The binder covers a patch of a DUF4939 domain-containing protein from Cyprinoidei, where helices bearing aromatic, aliphatic and charged side chains meet loops rich in serine and glycine. The binder is an antibody Fv. Its heavy- and light-chain residues carry the prefixes H: and L:, target residues carry none, and numbering is sequential along each chain. All structures and binding effects described here are computed, not measured.

Target sequence: MARPASFSGEAALCSGFLLQCSLYLEMQPHLFVTDRAKVSFIISLLSGRALQWAEALWTAQSPQIHSLEGFVKHFREVFGQSTTE

Starting design: VH: QVQLVQSGAEVKKPGASVKVSCKASGYTSEYDFFSWVRQAPGQGIEWMGWIFLKGGITNYAQKVQGRVTMTTDRSTSTAYMDLRSLRSDDTAVYYCARDGDDDDSSSSKDYYMAVWGQGTTVTVSS VL: DVVMTQSPLSLPVTLGQPASISCRSSQSLLDSSGNNFLNWFQQRPGQSPRRLIYKASNRASGVPDRFSGSGSGTDFTLKISRVEAEDVGFYYCMQALRVPDTFGGGTKVEIK

Initially, CDR-H1 and CDR-H2 cover the helical residues around W53 and V78, while CDR-H3 and CDR-L1 follow the loop from S6 to E10. R49 lies between the antibody chains. Each design is made from, and compared with, the baseline, meaning the best design so far.

## Design 1: H:I57L and H:N59Q

Grafting H:I57L and H:N59Q onto the starting design improves its predicted grip on the target. In CDR-H2, H:L57 rests against A56 and L57, as the isoleucine did. The longer H:Q59 grazes E55 and A56 as well as Q52. A closer fit along this helix is plausible, though neither mutation is isolated. Both enter the baseline.

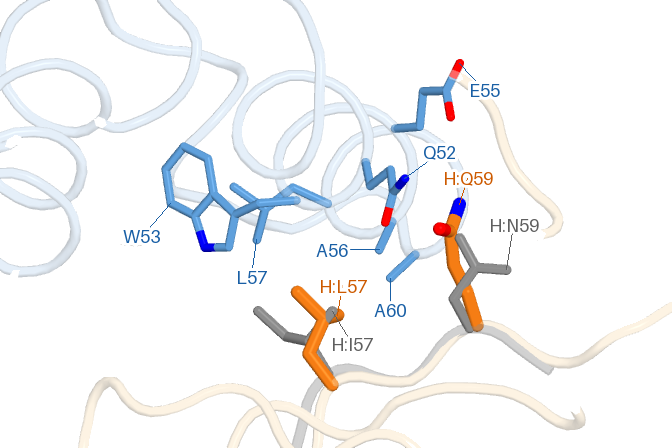
H:I57L and H:N59Q near Q52, E55, A56 and L57, with old side chains in gray, new ones in orange and target residues in blue. These views use one predicted model apiece and draw its polar contacts as dashes; the description keeps to bonds found in a majority of the models.

## Design 2: H:F33Y and L:F37W

The expectation is that H:F33Y with L:F37W greatly weakens binding. In the baseline, H:F33 of CDR-H1 lies against R49 and W53, and L:F37 of CDR-L1 against S8. Both rings grow, which may crowd the interface, but the variant cannot be placed reliably enough to tell.

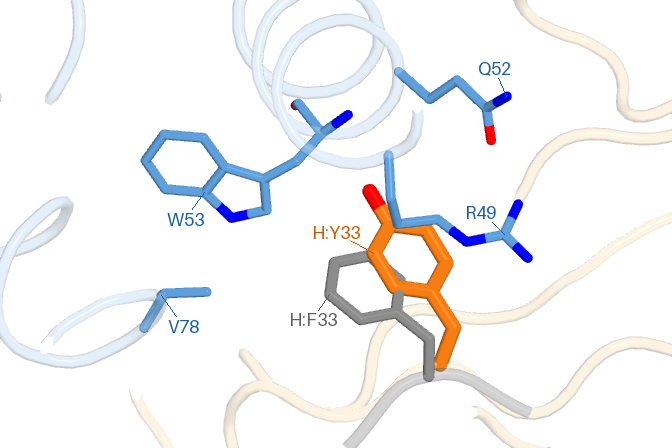
H:F33Y near R49, Q52, W53 and V78, with the variant laid onto the baseline pose.

## Design 3: H:S108R and H:Y112N

Modeling suggests that, upon H:S108R and H:Y112N, the binder loses much of its affinity. In CDR-H3, the small H:S108 had touched E10 and hydrogen-bonded to the A11 backbone, while H:Y112 lay along R49 and bonded to its backbone. No dependable pose emerges. Arginine may be too bulky for the first role, and asparagine too short for the second.

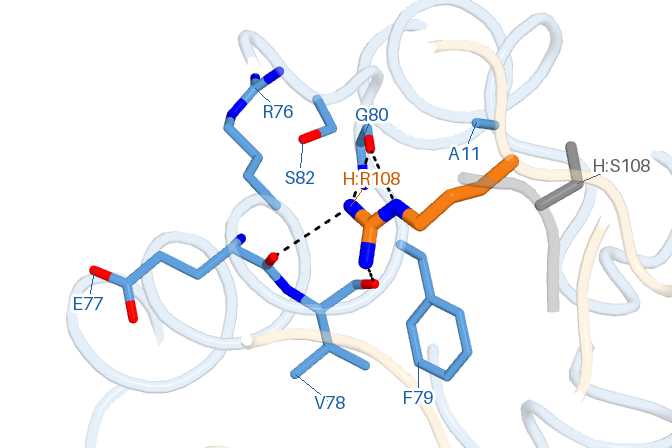
H:S108R with A11, the stretch from R76 to G80, and S82.

## Design 4: H:F52Y and H:S107L

With H:F52Y and H:S107L, the binder is predicted to bind more loosely. In CDR-H2, H:Y52 keeps the contact with V78 and adds a hydrogen bond to its backbone. Leucine, however, cannot reproduce the bond from H:S107 to the G80 backbone, and only brushes A11 and A12. The neighboring H:S108 and H:K109 lose their backbone bonds too, suggesting that disturbing CDR-H3 outweighs the gain.

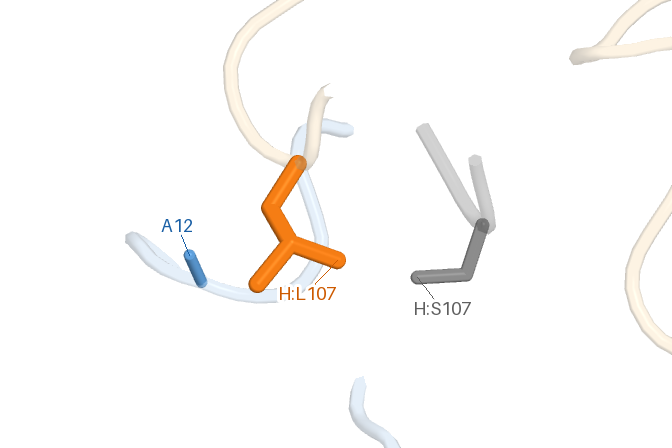
H:S107L beside A12, with the baseline binder laid onto the new pose.

## Design 5: H:F52R and H:Q59N

Once H:F52R and H:Q59N are made, the modeled interaction is undermined. H:R52 bonds to the V78 backbone but gives up the ring's packing, and H:N59 bonds to the Q52 backbone. The binder repositions, pulling H:Y31 from E77 and V78, and H:F33 from W53. The new polar contacts apparently fail to repay the lost aromatic ones.

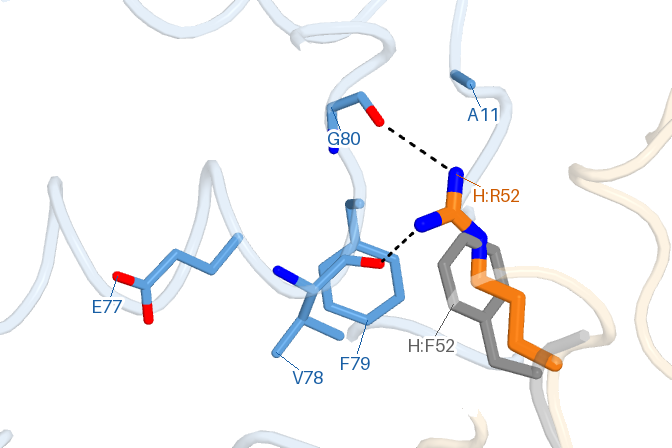
H:F52R near A11 and E77 to G80, with the baseline binder laid onto the new pose.

## Design 6: H:S108K and L:D31Q

Introducing H:S108K and L:D31Q loosens the baseline's predicted grip. The lysine finds no lasting partner, despite the acidic E10 that the serine touched, and the bond to A11 disappears. In CDR-L1, L:Q31 retains the aspartate's hydrogen bond to S47 but not that to S6. Short polar side chains seem better matched to these loops.

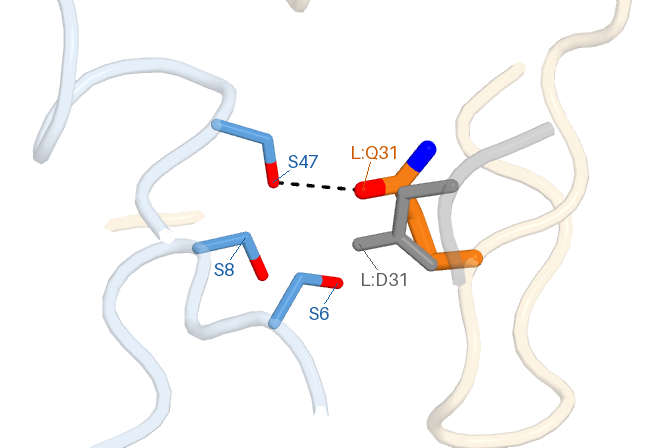
L:D31Q with S6, S8 and S47.

## Design 7: H:L57V and H:S108M

H:L57V together with H:S108M is expected to weaken binding. The shorter valine touches W53 instead of A56 and L57. Methionine, like lysine before it, makes no persistent contact, and the adjacent bonds from H:S107 to G80 and H:K109 to G9 vanish. This points to size or the missing hydroxyl, more than charge, as the difficulty at H:108.

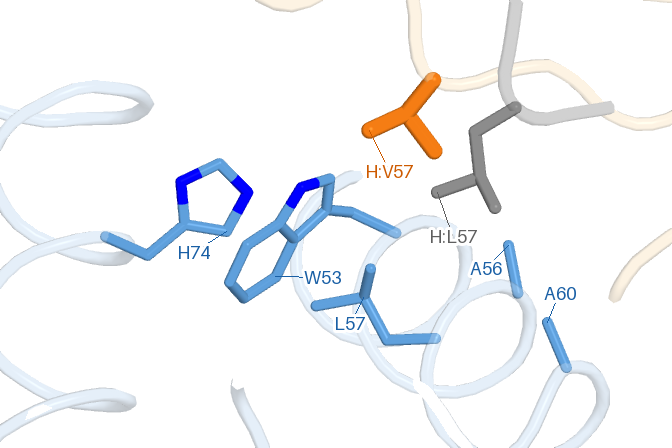
H:L57V with W53, A56, L57, A60 and H74.

## Design 8: L:S32T and L:A96H

In the model, the binder loses affinity upon L:S32T and L:A96H. Threonine keeps a hydrogen bond to S6 but drops the serine's bond to its backbone. In CDR-L3, histidine skims G48 and Q52 no more closely than alanine. Elsewhere, H:D110 leaves S8 and the salt bridge between L:D101 and R49 breaks, so the added bulk may act indirectly.

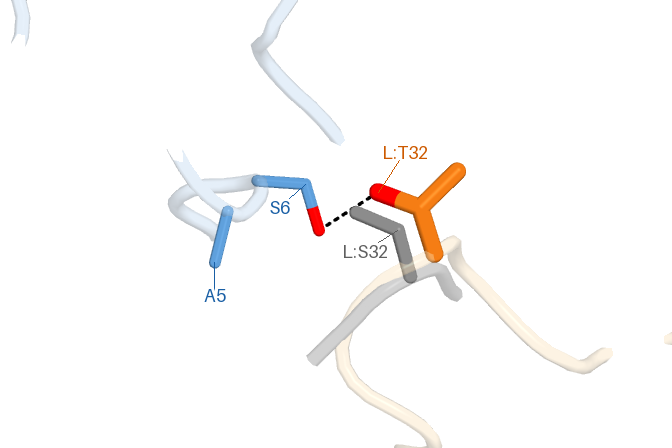
L:S32T with A5 and S6.

## Design 9: H:L57I and H:Y112G

Carrying H:L57I and H:Y112G, the binder is predicted to bind far more loosely. The restored isoleucine still meets A56 and L57, whereas glycine forfeits the tyrosine's packing and hydrogen bond at R49. Bonds to Q52, G80 and A11 also go. Removal of the ring is the likelier cause, although it is not tested alone.

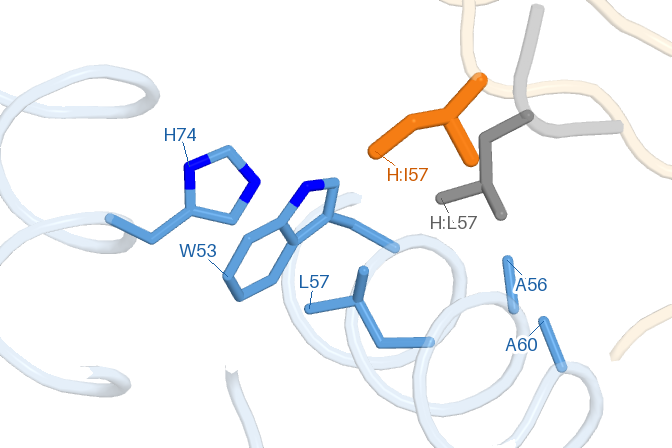
H:L57I with W53, A56, L57, A60 and H74.

## Design 10: L:F37H and L:L97F

Once L:F37H and L:L97F are made, the computed interaction is strengthened. L:H37 touches S8 more lightly than phenylalanine did. In CDR-L3, however, L:F97 turns a glancing contact into packing against S47 and a backbone-to-backbone hydrogen bond with G48. A flat ring may suit this loop of small residues. H:F33 also gains F79, though H:D110, H:Y112 and L:D31 lose hydrogen bonds. Both mutations join the baseline.

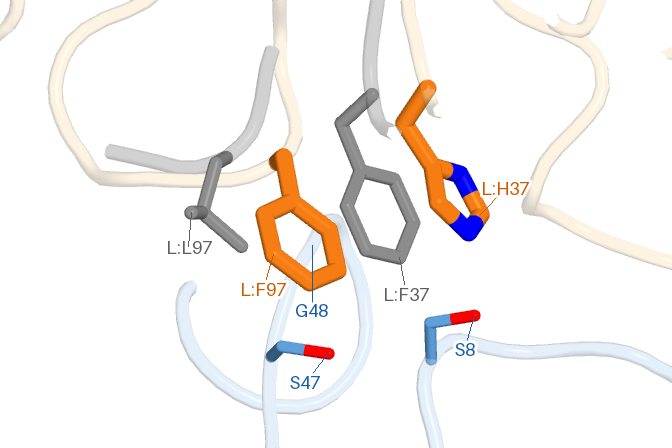
L:L97F and L:F37H with S8, S47 and G48.

## Design 11: L:H37P and L:R98Y

Grafting L:H37P and L:R98Y onto the new baseline sharply loosens its modeled grip. Proline loses the light contact with S8, and tyrosine, like arginine, merely grazes Q52. The binder moves, breaking the bond between L:F97 and G48. Such marginal direct contacts explain little, but proline may distort CDR-L1 and its surroundings.

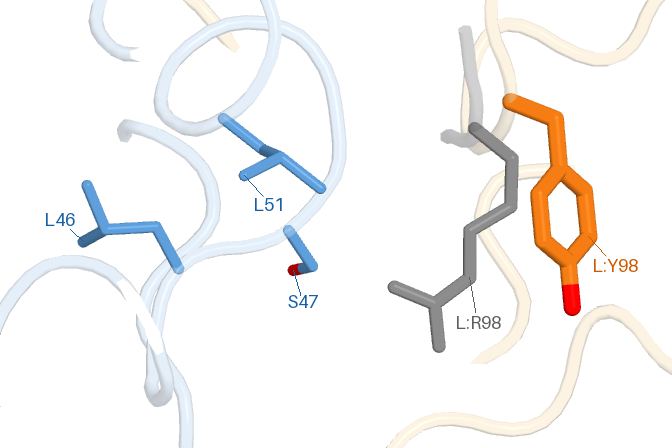
L:R98Y with L46, S47 and L51.

## Design 12: H:Q59N and L:D101Y

The prediction is that H:Q59N with L:D101Y severely weakens binding. H:Q59 had rested against Q52, while L:D101 of CDR-L3 formed a salt bridge with R49 and a hydrogen bond with Q52. The variant's placement is uncertain. Replacing the arginine's charge partner with a large neutral ring is the more probable cause.

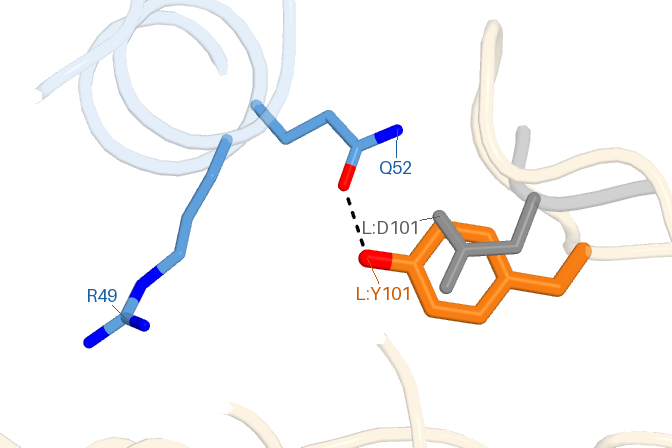
L:D101Y with R49 and Q52.

## Design 13: H:F33Y and L:V99T

Modeling indicates that affinity falls upon H:F33Y and L:V99T. The tyrosine hydrogen-bonds to R49 and Q52 but relinquishes W53 and F79. In CDR-L3, threonine exchanges valine's packing against Q52 for a bond to E55. Both mutations trade nonpolar contact for hydrogen bonds, which may scarcely repay the cost of stripping water from a hydroxyl.

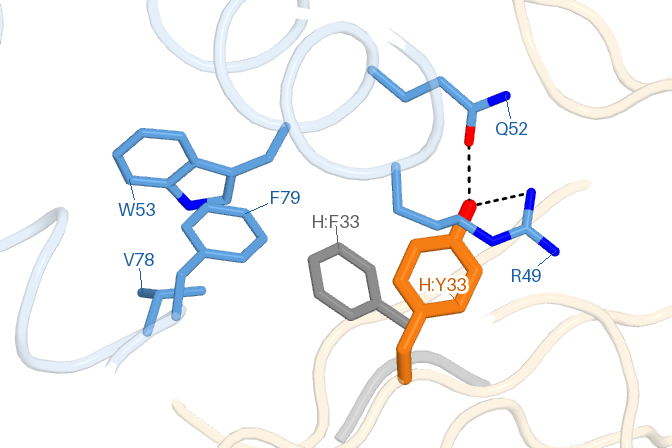
H:F33Y with R49, Q52, W53, V78 and F79.

## Design 14: H:Y31I and H:D99Y

With H:Y31I and H:D99Y, binding is predicted to be much looser. H:Y31 of CDR-H1 had covered E77 and V78, and H:D99 of CDR-H3 had formed a salt bridge with R49. No trustworthy pose is obtained. The result echoes design 12, where another acidic partner of R49 became tyrosine, though losing the H:Y31 ring may contribute.

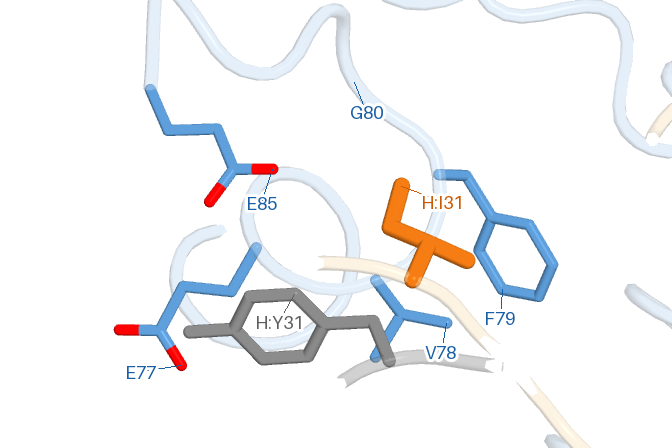
H:Y31I near E77 to G80 and E85, with the variant laid onto the baseline pose.

## Design 15: H:F33T and L:S32N

After H:F33T and L:S32N, the modeled interaction is badly undermined. L:N32 preserves the hydrogen bonding to S6, though not the contact with A5. H:T33 reaches only R49, abandoning W53 and F79. The binder settles differently: H:F52 takes up those aromatic residues, while H:W50 leaves W53 and A56. Threonine seems too small to replace the ring.

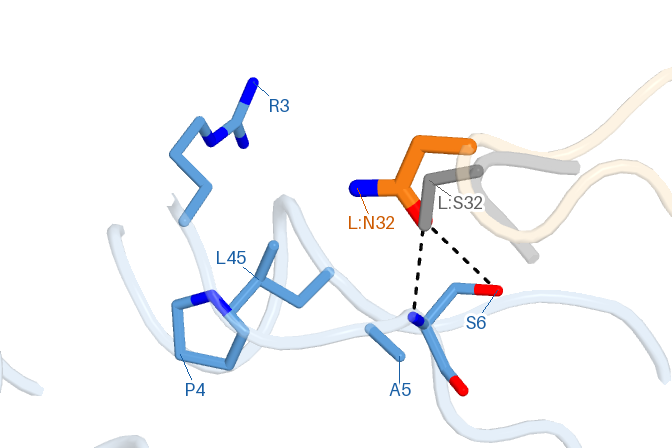
L:S32N near R3 to S6 and L45, with the baseline binder laid onto the new pose.

## Design 16: H:F33W and L:H37F

Adding H:F33W and L:H37F to the baseline greatly loosens its computed grip. The restored L:F37 lies against S8, S47 and G48, more than histidine reached. Tryptophan keeps R49 and W53 but misses F79, and both H:W50 and H:Q59 lose interactions with Q52. The larger ring may displace its neighbors, although the reversion could share the blame.

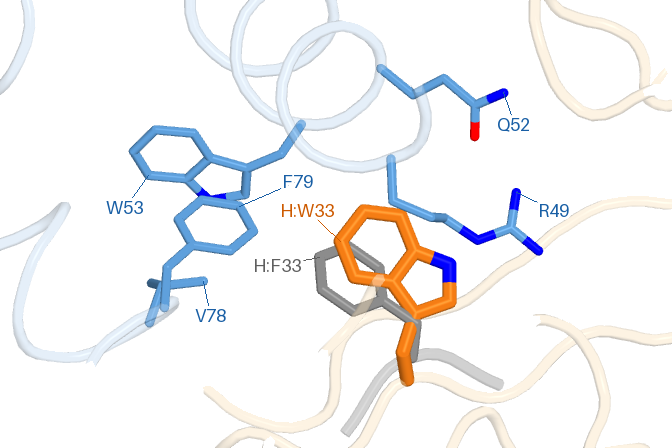
H:F33W with R49, Q52, W53, V78 and F79.

## Design 17: H:Y112G and L:K55S

H:Y112G combined with L:K55S is expected to weaken binding markedly. In the baseline, H:Y112 lies along R49, whereas L:K55 of CDR-L2 only brushes E10. The variant has no reliable placement. Since every replacement of H:Y112 accompanies a large predicted loss, its ring probably supports the arginine.

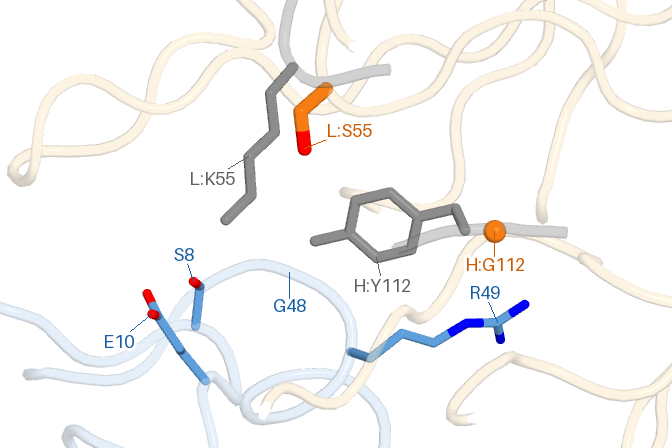
H:Y112G and L:K55S with S8, E10, G48 and R49.

## Design 18: H:G56N and L:V99P

Modeling suggests that, upon H:G56N and L:V99P, the binder gains affinity. Position H:56 in CDR-H2 makes no lasting target contact with either residue. L:P99 keeps valine's contact with Q52 and adds L51, offering a nonpolar surface and perhaps stiffening CDR-L3. Meanwhile H:F52 gains W53, H:K54 forms a salt bridge with E77, and H:Q59 bonds to Q52. The asparagine might reshape CDR-H2, but the contributions cannot be separated. Both mutations are kept.

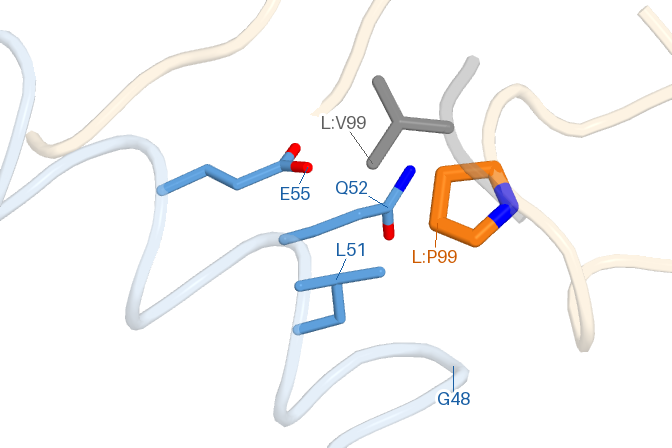
L:V99P with G48, L51, Q52 and E55.

## What the target favors

Design 18 is the best overall, carrying H:G56N, H:I57L, H:N59Q, L:F37H, L:L97F and L:V99P. It is predicted to bind far better than the starting design, with moderate confidence in its modeled interface.

Final design: VH: QVQLVQSGAEVKKPGASVKVSCKASGYTSEYDFFSWVRQAPGQGIEWMGWIFLKGNLTQYAQKVQGRVTMTTDRSTSTAYMDLRSLRSDDTAVYYCARDGDDDDSSSSKDYYMAVWGQGTTVTVSS VL: DVVMTQSPLSLPVTLGQPASISCRSSQSLLDSSGNNHLNWFQQRPGQSPRRLIYKASNRASGVPDRFSGSGSGTDFTLKISRVEAEDVGFYYCMQAFRPPDTFGGGTKVEIK

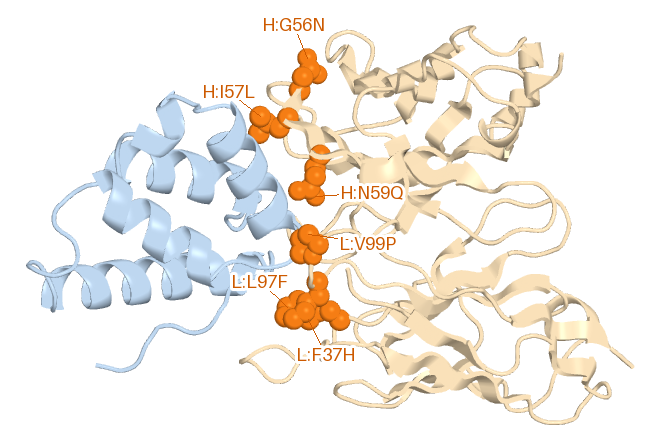
The final complex, with the target in pale blue, the binder in pale orange and side chains that differ from the start as orange spheres.

Because mutations come in pairs, preferences at single positions remain inferences. The predictions favor enclosing R49 with acids at H:99 and L:101, tyrosine at H:112 and phenylalanine at H:33. That phenylalanine also meets W53 and F79, and designs with tyrosine, threonine or tryptophan in its place all fare worse.

Along the helices, the predictions favor aromatic rings at H:31, H:50 and H:52, leucine at H:57, glutamine at H:59 to reach Q52 and E55, and a compact nonpolar residue, best proline, at L:99. On the loops, they favor serines at H:107, H:108 and L:32 that bond to the target backbone, and phenylalanine at L:97 against S47, here paired with histidine at L:37.

The changes to avoid, according to these predictions, are removing the acids or rings around R49, putting long side chains at the CDR-H3 serines, and giving up nonpolar packing for an extra hydrogen bond.